Nanobody design against a Sulfolobaceae CBS domain-containing protein

Target, a CBS domain-containing protein from Sulfolobaceae: MKLKDVFNNTRPIRIARHTSLSEALERMDKQGVKFALIVDDSKGEEIIGIVTRSIILSSLGKGISQNEPVSKVMIKNVITINGEEDLIDTFMFMMKNNITHLLAINENGKIIGVVTLRDVLSAINKECERDID

Starting binder, a nanobody numbered sequentially along its chain: QVQLQESGGGLVQAGGSLRLSCAKSGRTFSSIAMGWFRQAPGKEREFVAAINLIDGRTNYADSVKGRFTILRDKGMNTAYLQMNSLEPEDTAVYYCAASNSLRLGAKKFQFWGQGTQVTVSS

Co-folded model of the target and the binder:
């Protein structure tokens, strides 16, 4: 089972770095997506980080104002991984290196999703259930 | 589109040193590995050195061991190639490359720079 097989999502949405946490969450909810790419408009839409719905909600729960820009809570320097990588190899890599988020790309370098350790574990558990049943 | 930009090339006398650097433009996300390749006129592109950006492990072609050192800038997704004791045979266009594959081998560097000329005169 390859990492790319975990994704059935639509293309990720792009959110400008200065967009508020509340607006970012609203746009993600309207689009039905769990993550967004944060871009720097001044550099031709360069991707500078990512947010997930969980990151935004956790930040609000810690008392960060909903008016703060998403760039305040975004994850920077996310490691990119080829979507053709094996799912179990990816899990072991994440555990060994204490990595909780990866950015998956296809062979053309296009982003196909954000991978969390929870997502990888969930996919492994589903595969194990198929083999038993 | 991810682009790699090499710098530090030029003309140097035999026995001299150069330091190449490779910066990733248009993207701030980290690759798993970076490497250097070179191509002399009329020859195939050949591997020079690679570094795993996560754990710092290095790999070198036999022809450059002991003379070249690959380094990383942990916080900036940048690789450097320190080239000492340069010989005329080191004359080539040097290319930076990046990989997002878990296994370090010669196989899948997906992103390539435009190259920088290194010329070693006698």

None of these binders has been made or tested; all structures and binding effects are computed predictions.

1. The binder takes p.Phe29Met and p.Ile32Tyr, both in CDR1. Predicted binding is far worse than that of the starting design. Originally, Phe29 lies against target Ile47, Ile50, Val78, Thr80, Leu103 and Ile111, while binder Ile32 meets target Ile81 and Phe93. The variant cannot be placed reliably on the target, so its contacts are unknown. Either mutation may disturb this largely hydrophobic fit. The starting sequence remains the working design.

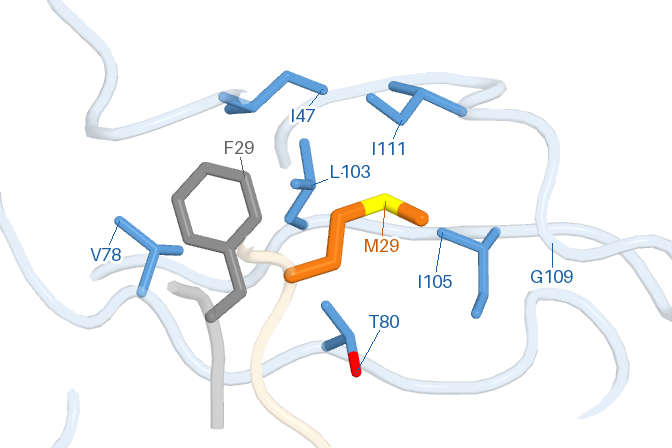
The close-up shows p.Phe29Met with target Ile47, Val78 and Leu103, with the old side chain gray, the new one orange and target residues blue. Here and below, any dashes link polar atoms that lie close in one sampled model; some don't hold up in repeat predictions, and the text doesn't count them.

2. In terms of predicted binding, the CDR1 pair p.Arg27Asn and p.Ser30Gln is an improvement over the working design. Binder residue 27 only grazes target Glu46 and Ile47, before and after. Gln30, like serine, makes backbone hydrogen bonds with target Val78 and Thr80 and rests against Ile79. Binder Thr28 loses its packing against target Ile48. These contacts do not explain the gain. Both mutations are carried forward.

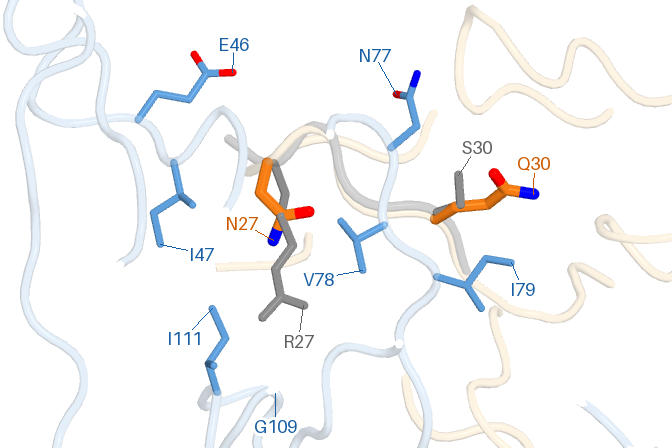
Mutations p.Arg27Asn and p.Ser30Gln appear with target Glu46, Ile47, Val78 and Ile79.

3. With p.Arg103Lys and p.Gln110Arg in CDR3, modelled affinity increases. Binder Arg103 only brushes target Asp89 at this stage, and Lys103 has no stable contact. Binder residue 110 trades a faint contact with target Asn82 for one with Glu107, whose negative charge may favor arginine. Elsewhere, binder Ile32 and Asn100 gain packing against target Ile79 and Asn82, respectively. Neither mutation can be credited alone, and both join the working design.

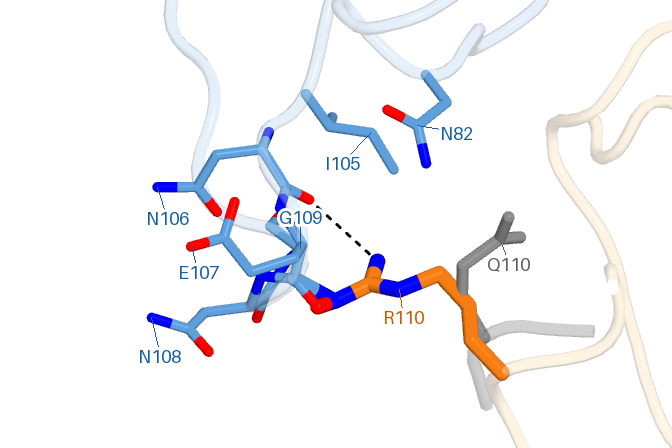
Mutation p.Gln110Arg is shown with target Asn82, Ile105 and Glu107.

4. Status of p.Gln30Lys in CDR1 with p.Asn100Leu in CDR3: predicted affinity is greatly diminished. Binder Asn100 hydrogen-bonds to both the backbone and side chain of target Thr80. Leucine keeps the packing and the backbone bond to target Asn82, but its nonpolar side chain cannot bond to Thr80. Binder Lys30 adds contact with target Asn77 but also loses a bond to Thr80, and binder Ile32 leaves target Ile79. Uncompensated loss of hydrogen bonds is a plausible cause. Neither mutation is kept.

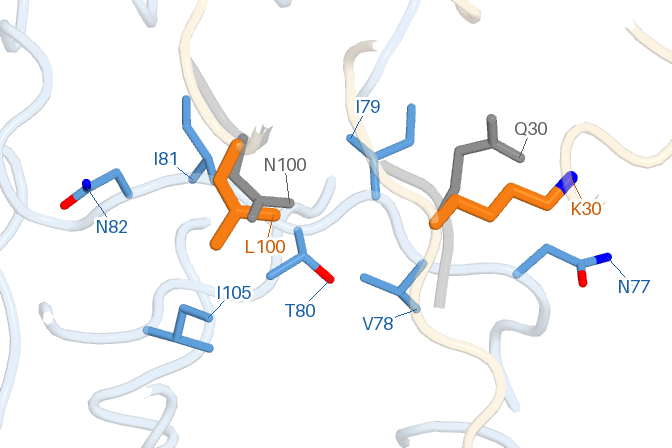
Mutations p.Gln30Lys and p.Asn100Leu appear with target Asn77, Ile79, Thr80 and Asn82.

5. The variant with p.Asn27Arg and p.Asn100Tyr is modelled as a binder roughly equivalent to the working design. Arg27 makes only glancing contact with target Asn77. Tyr100 keeps the backbone bond to target Asn82 but gives up the bonds to Thr80, so those are not indispensable. Binder Phe29 and Gln30 also lose contacts with that threonine. The aromatic ring may compensate, as may new packing of binder Thr28 and Phe29 against target Gly49 and Ile111, respectively. The working design is unchanged.

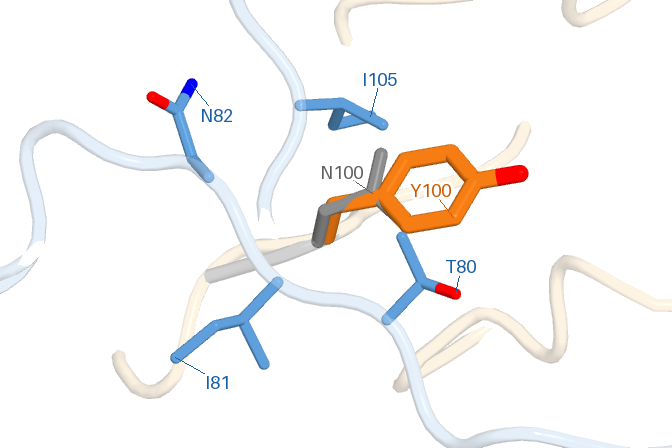
Mutation p.Asn100Tyr is shown with target Thr80, Ile81, Asn82 and Ile105.

6. The CDR3 pair p.Asn100Val and p.Phe111Tyr is compared with the working design, and its computed binding is worse. Val100 preserves the packing but cannot supply asparagine's hydrogen bonds to target Thr80, which also loses contacts with binder Phe29 and Gln30. Binder Phe111 rests on target Ile105 and Gly109, whereas tyrosine scarcely reaches Ile105. The bond from binder Ser101 to target Glu85 disappears too. Any of these losses may contribute, and both mutations are dropped.

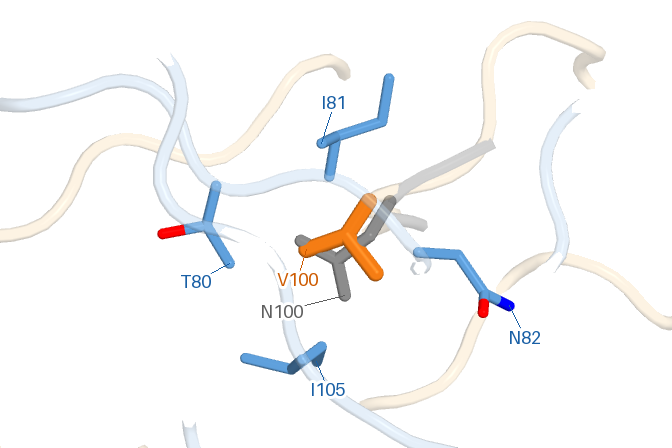
Mutation p.Asn100Val is drawn with target Thr80, Ile81, Asn82 and Ile105.

7. Predicted binding after p.Phe29Trp and p.Phe111Tyr is about on par with that of the working design. Binder Trp29 retains phenylalanine's contacts with target Ile47, Val78, Thr80 and Leu103 and adds Gly49, suggesting that this patch has room for a larger ring. Binder Tyr111 sits more loosely against target Ile105 and Gly109. The effects may both be small, or they may cancel. Neither mutation is adopted.

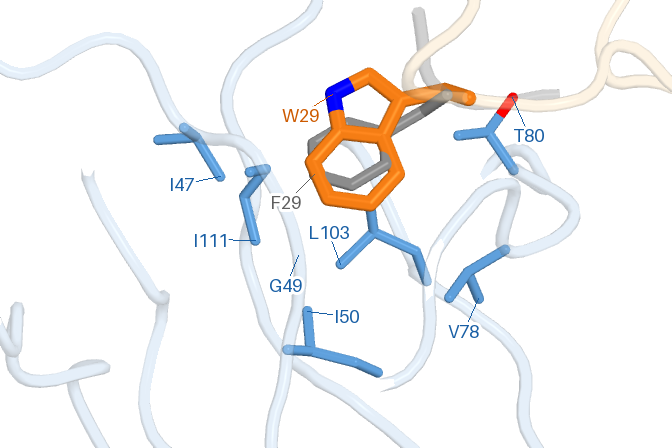
Mutation p.Phe29Trp is shown with target Ile47, Gly49, Val78 and Leu103.

8. For modelled binding, p.Phe29Leu in CDR1 with p.Lys108His in CDR3 is a step forward from the working design. Binder Leu29 still packs against target Ile47, Thr80 and Leu103 but no longer reaches Val78. Binder residue 108 has no persistent target contact in either form. Binder Ile32 and Phe111 lose packing against target Phe93 and Ile105, respectively. Leucine plausibly suits the aliphatic patch, but the contacts do not account for the gain. Both mutations enter the working design.

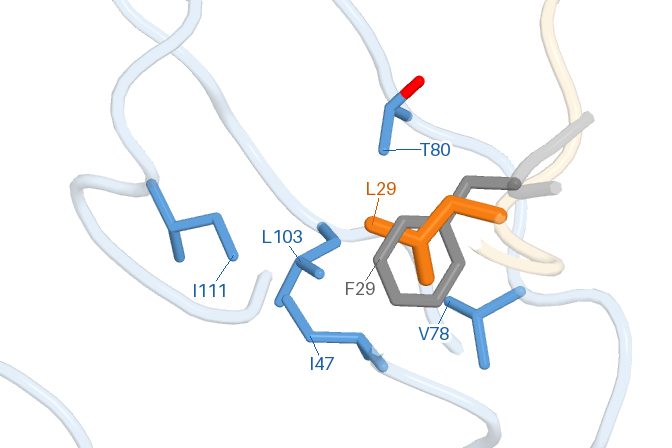
Mutation p.Phe29Leu is drawn with target Ile47, Val78, Thr80 and Leu103.

9. With p.Asp55Gln in CDR2 and p.Asn100Met in CDR3, predicted affinity falls sharply. Binder Gln55 turns a marginal contact with target Asn97 into a hydrogen bond. Binder Met100 packs as asparagine does but lacks its bonds to target Thr80. Binder Arg57 now lies near the like-charged target Lys96, and binder Thr28 and Ile32 lose a bond to target Ile48 and packing against Ile79, respectively. These costs may outweigh the new bond. The variant is set aside.

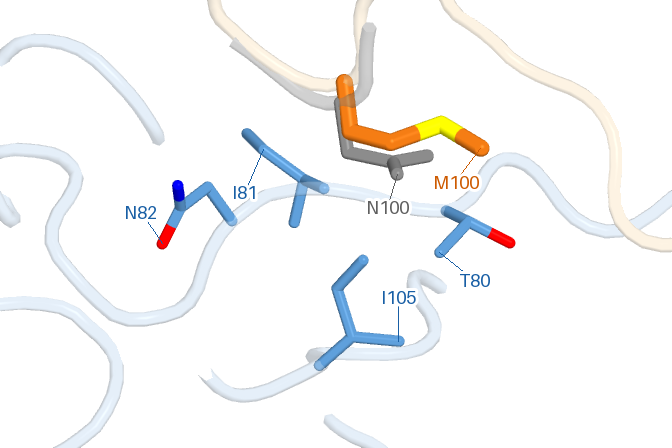
Mutation p.Asn100Met is shown with target Thr80, Ile81, Asn82 and Ile105.

10. Status of p.Asn27Arg with p.Gln30Asn: computed affinity is diminished versus the working design. Binder residue 27 exchanges packing against target Ile47 for salt bridges with Asp40 and Glu46 and a backbone hydrogen bond to Glu46. Binder Asn30 keeps glutamine's contacts and adds a bond to the backbone of target Asn77. The added contacts do not explain the decline, although exposed polar groups often gain little by trading water for a partner. Neither mutation is kept.

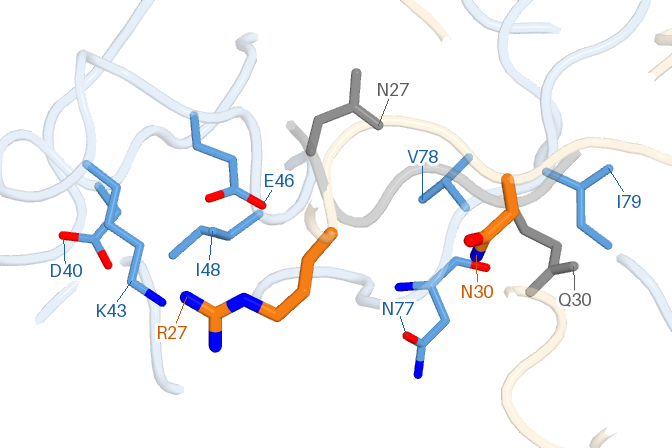
Mutations p.Asn27Arg and p.Gln30Asn appear with target Asp40, Glu46, Asn77 and Ile79.

11. The variant with p.Asn27Arg and p.His108Arg is predicted to be a weaker binder than the working design. Arg27 gives up asparagine's packing against target Ile47 and this time only skims Glu46. Binder Arg108 gains just a fleeting contact with target Glu85. Lost packing with no firm charge pair in return may underlie the result. The working design stands.

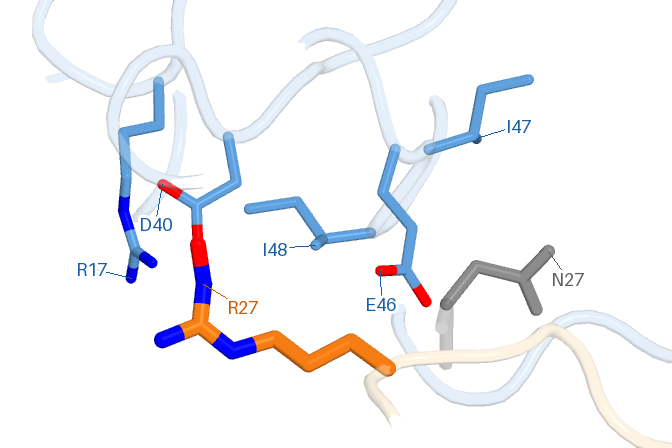
Mutation p.Asn27Arg is drawn with target Asp40, Glu46 and Ile47.

12. Assessed against the working design, the CDR3 pair p.Asn100Thr and p.Leu102Tyr is predicted to bind far worse. Binder Thr100, although polar, does not reproduce asparagine's bonds to target Thr80. Binder Tyr102 keeps leucine's contacts with target Ile81, Glu85, Asp89 and Phe93 and adds a hydrogen bond to Glu85. The missing bonds, the bulkier ring or both could be responsible. Both mutations are discarded.

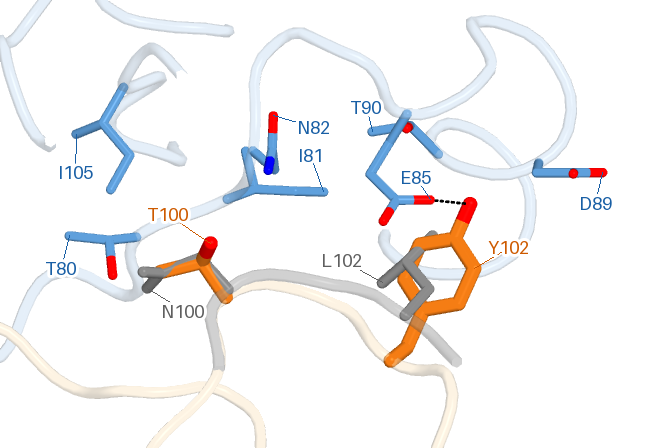
Mutations p.Asn100Thr and p.Leu102Tyr appear with target Thr80, Ile81, Glu85 and Asp89.

13. Binding after p.Ser101Leu and p.Leu102Tyr in CDR3 is expected to be much worse than that of the working design. Beforehand, binder Ser101 hydrogen-bonds to target Glu85, and binder Leu102 lies against Asp89 and Phe93 of a target helix. The variant yields no dependable binding geometry from which to read new contacts. Leucine lacks serine's hydroxyl, and two enlarged neighbors may crowd the loop. Neither mutation is carried forward.

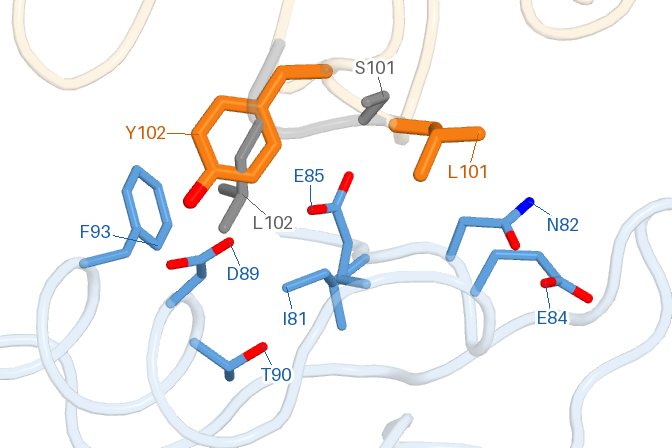
Mutations p.Ser101Leu and p.Leu102Tyr are shown with target Glu85, Asp89 and Phe93.

14. In predicted binding, the CDR1 pair p.Thr28Ala and p.Ile32Leu is neither a clear gain nor a clear loss. Binder Ala28 keeps the backbone bond to target Ile47 and packing against Ile48, but loses threonine's side-chain bonds to both. Binder Leu32 retains target Ile79 and Ile81 and adds Phe93, while binder Asn100 loses its bond to the backbone of target Thr80. Extra hydrophobic contact may offset the lost bonds. The working design is unchanged.

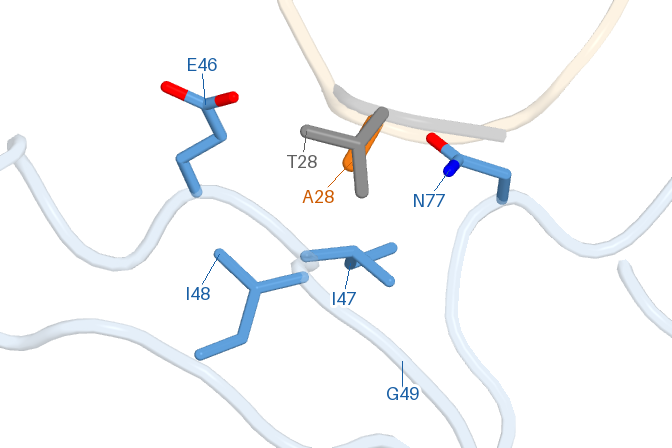
Mutation p.Thr28Ala is drawn with target Ile47, Ile48 and Gly49.

15. With p.Ser31Lys and p.Ile32Ser in CDR1, modelled affinity decreases steeply. Binder residue 31 hardly meets target Thr80 in either form. Binder Ile32 packs against target Ile79 and Ile81, whereas the small, polar serine only grazes Thr80 and Ile81. Binder Leu102 also loses its hold on target Ile81. Uncovering these hydrophobic residues is a likely cause, although the lysine may contribute. Neither mutation is kept.

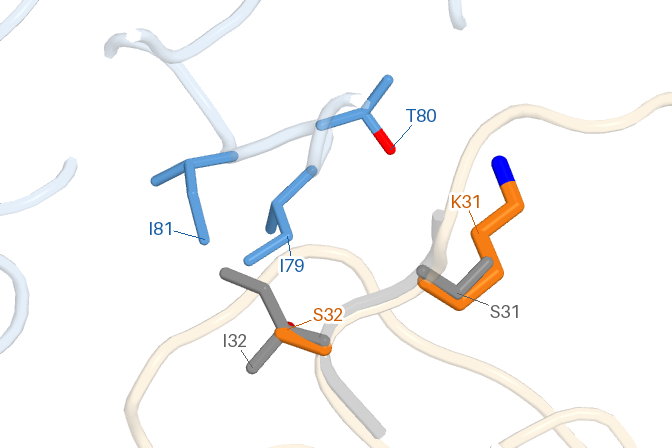
Mutations p.Ser31Lys and p.Ile32Ser appear with target Ile79, Thr80 and Ile81.

The best design overall is variant 8, which carries p.Arg27Asn, p.Phe29Leu, p.Ser30Gln, p.Arg103Lys, p.Lys108His and p.Gln110Arg. It is predicted to bind far better than the starting design, and its interface is modelled with confidence.

Final sequence: QVQLQESGGGLVQAGGSLRLSCAKSGNTLQSIAMGWFRQAPGKEREFVAAINLIDGRTNYADSVKGRFTILRDKGMNTAYLQMNSLEPEDTAVYYCAASNSLKLGAKHFRFWGQGTQVTVSS

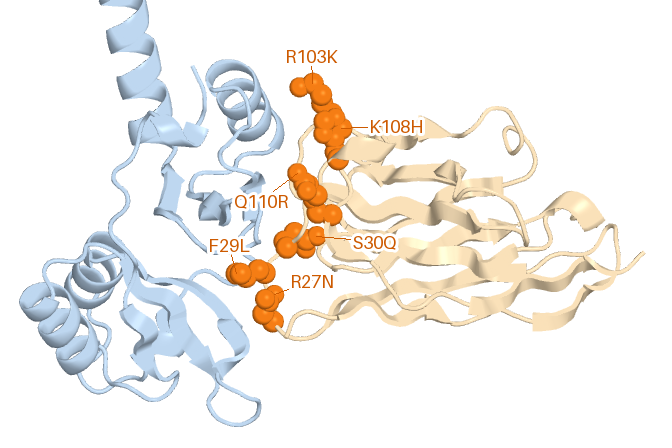
The whole final complex is shown with the target pale blue, the binder pale orange and side chains that differ from the start as orange spheres.

The predictions favor a binder that hydrogen-bonds to the target's backbone and covers the hydrophobic side chains alongside it. Binder Thr28 pairs backbone to backbone with target Ile47, binder Gln30 with target Val78 and Thr80, and binder Asn100 with target Asn82. Asparagine is favored at position 100, where its side chain also bonds to target Thr80. Of its replacements, only tyrosine appears in a variant that holds level.

For packing, the models favor binder Leu29 against target Ile47 and Leu103, with phenylalanine or tryptophan also accommodated, and isoleucine or leucine at binder position 32 over target Ile79 and Ile81. Binder Ile54, never varied, and Leu102 cover target Phe93. Among the final polar contacts, binder Ser101 bonds to target Glu85, while binder Lys103 and Arg110 form salt bridges with target Asp89 and Glu107, respectively.

The predictions argue against leucine, valine, methionine or threonine at binder position 100, serine or tyrosine at 32, leucine at 101 and tyrosine at 102, and they lean toward asparagine over arginine at 27. Every mutation here comes paired with another, so these preferences are inferences. Added contacts alone, even salt bridges, are no assurance of better predicted binding.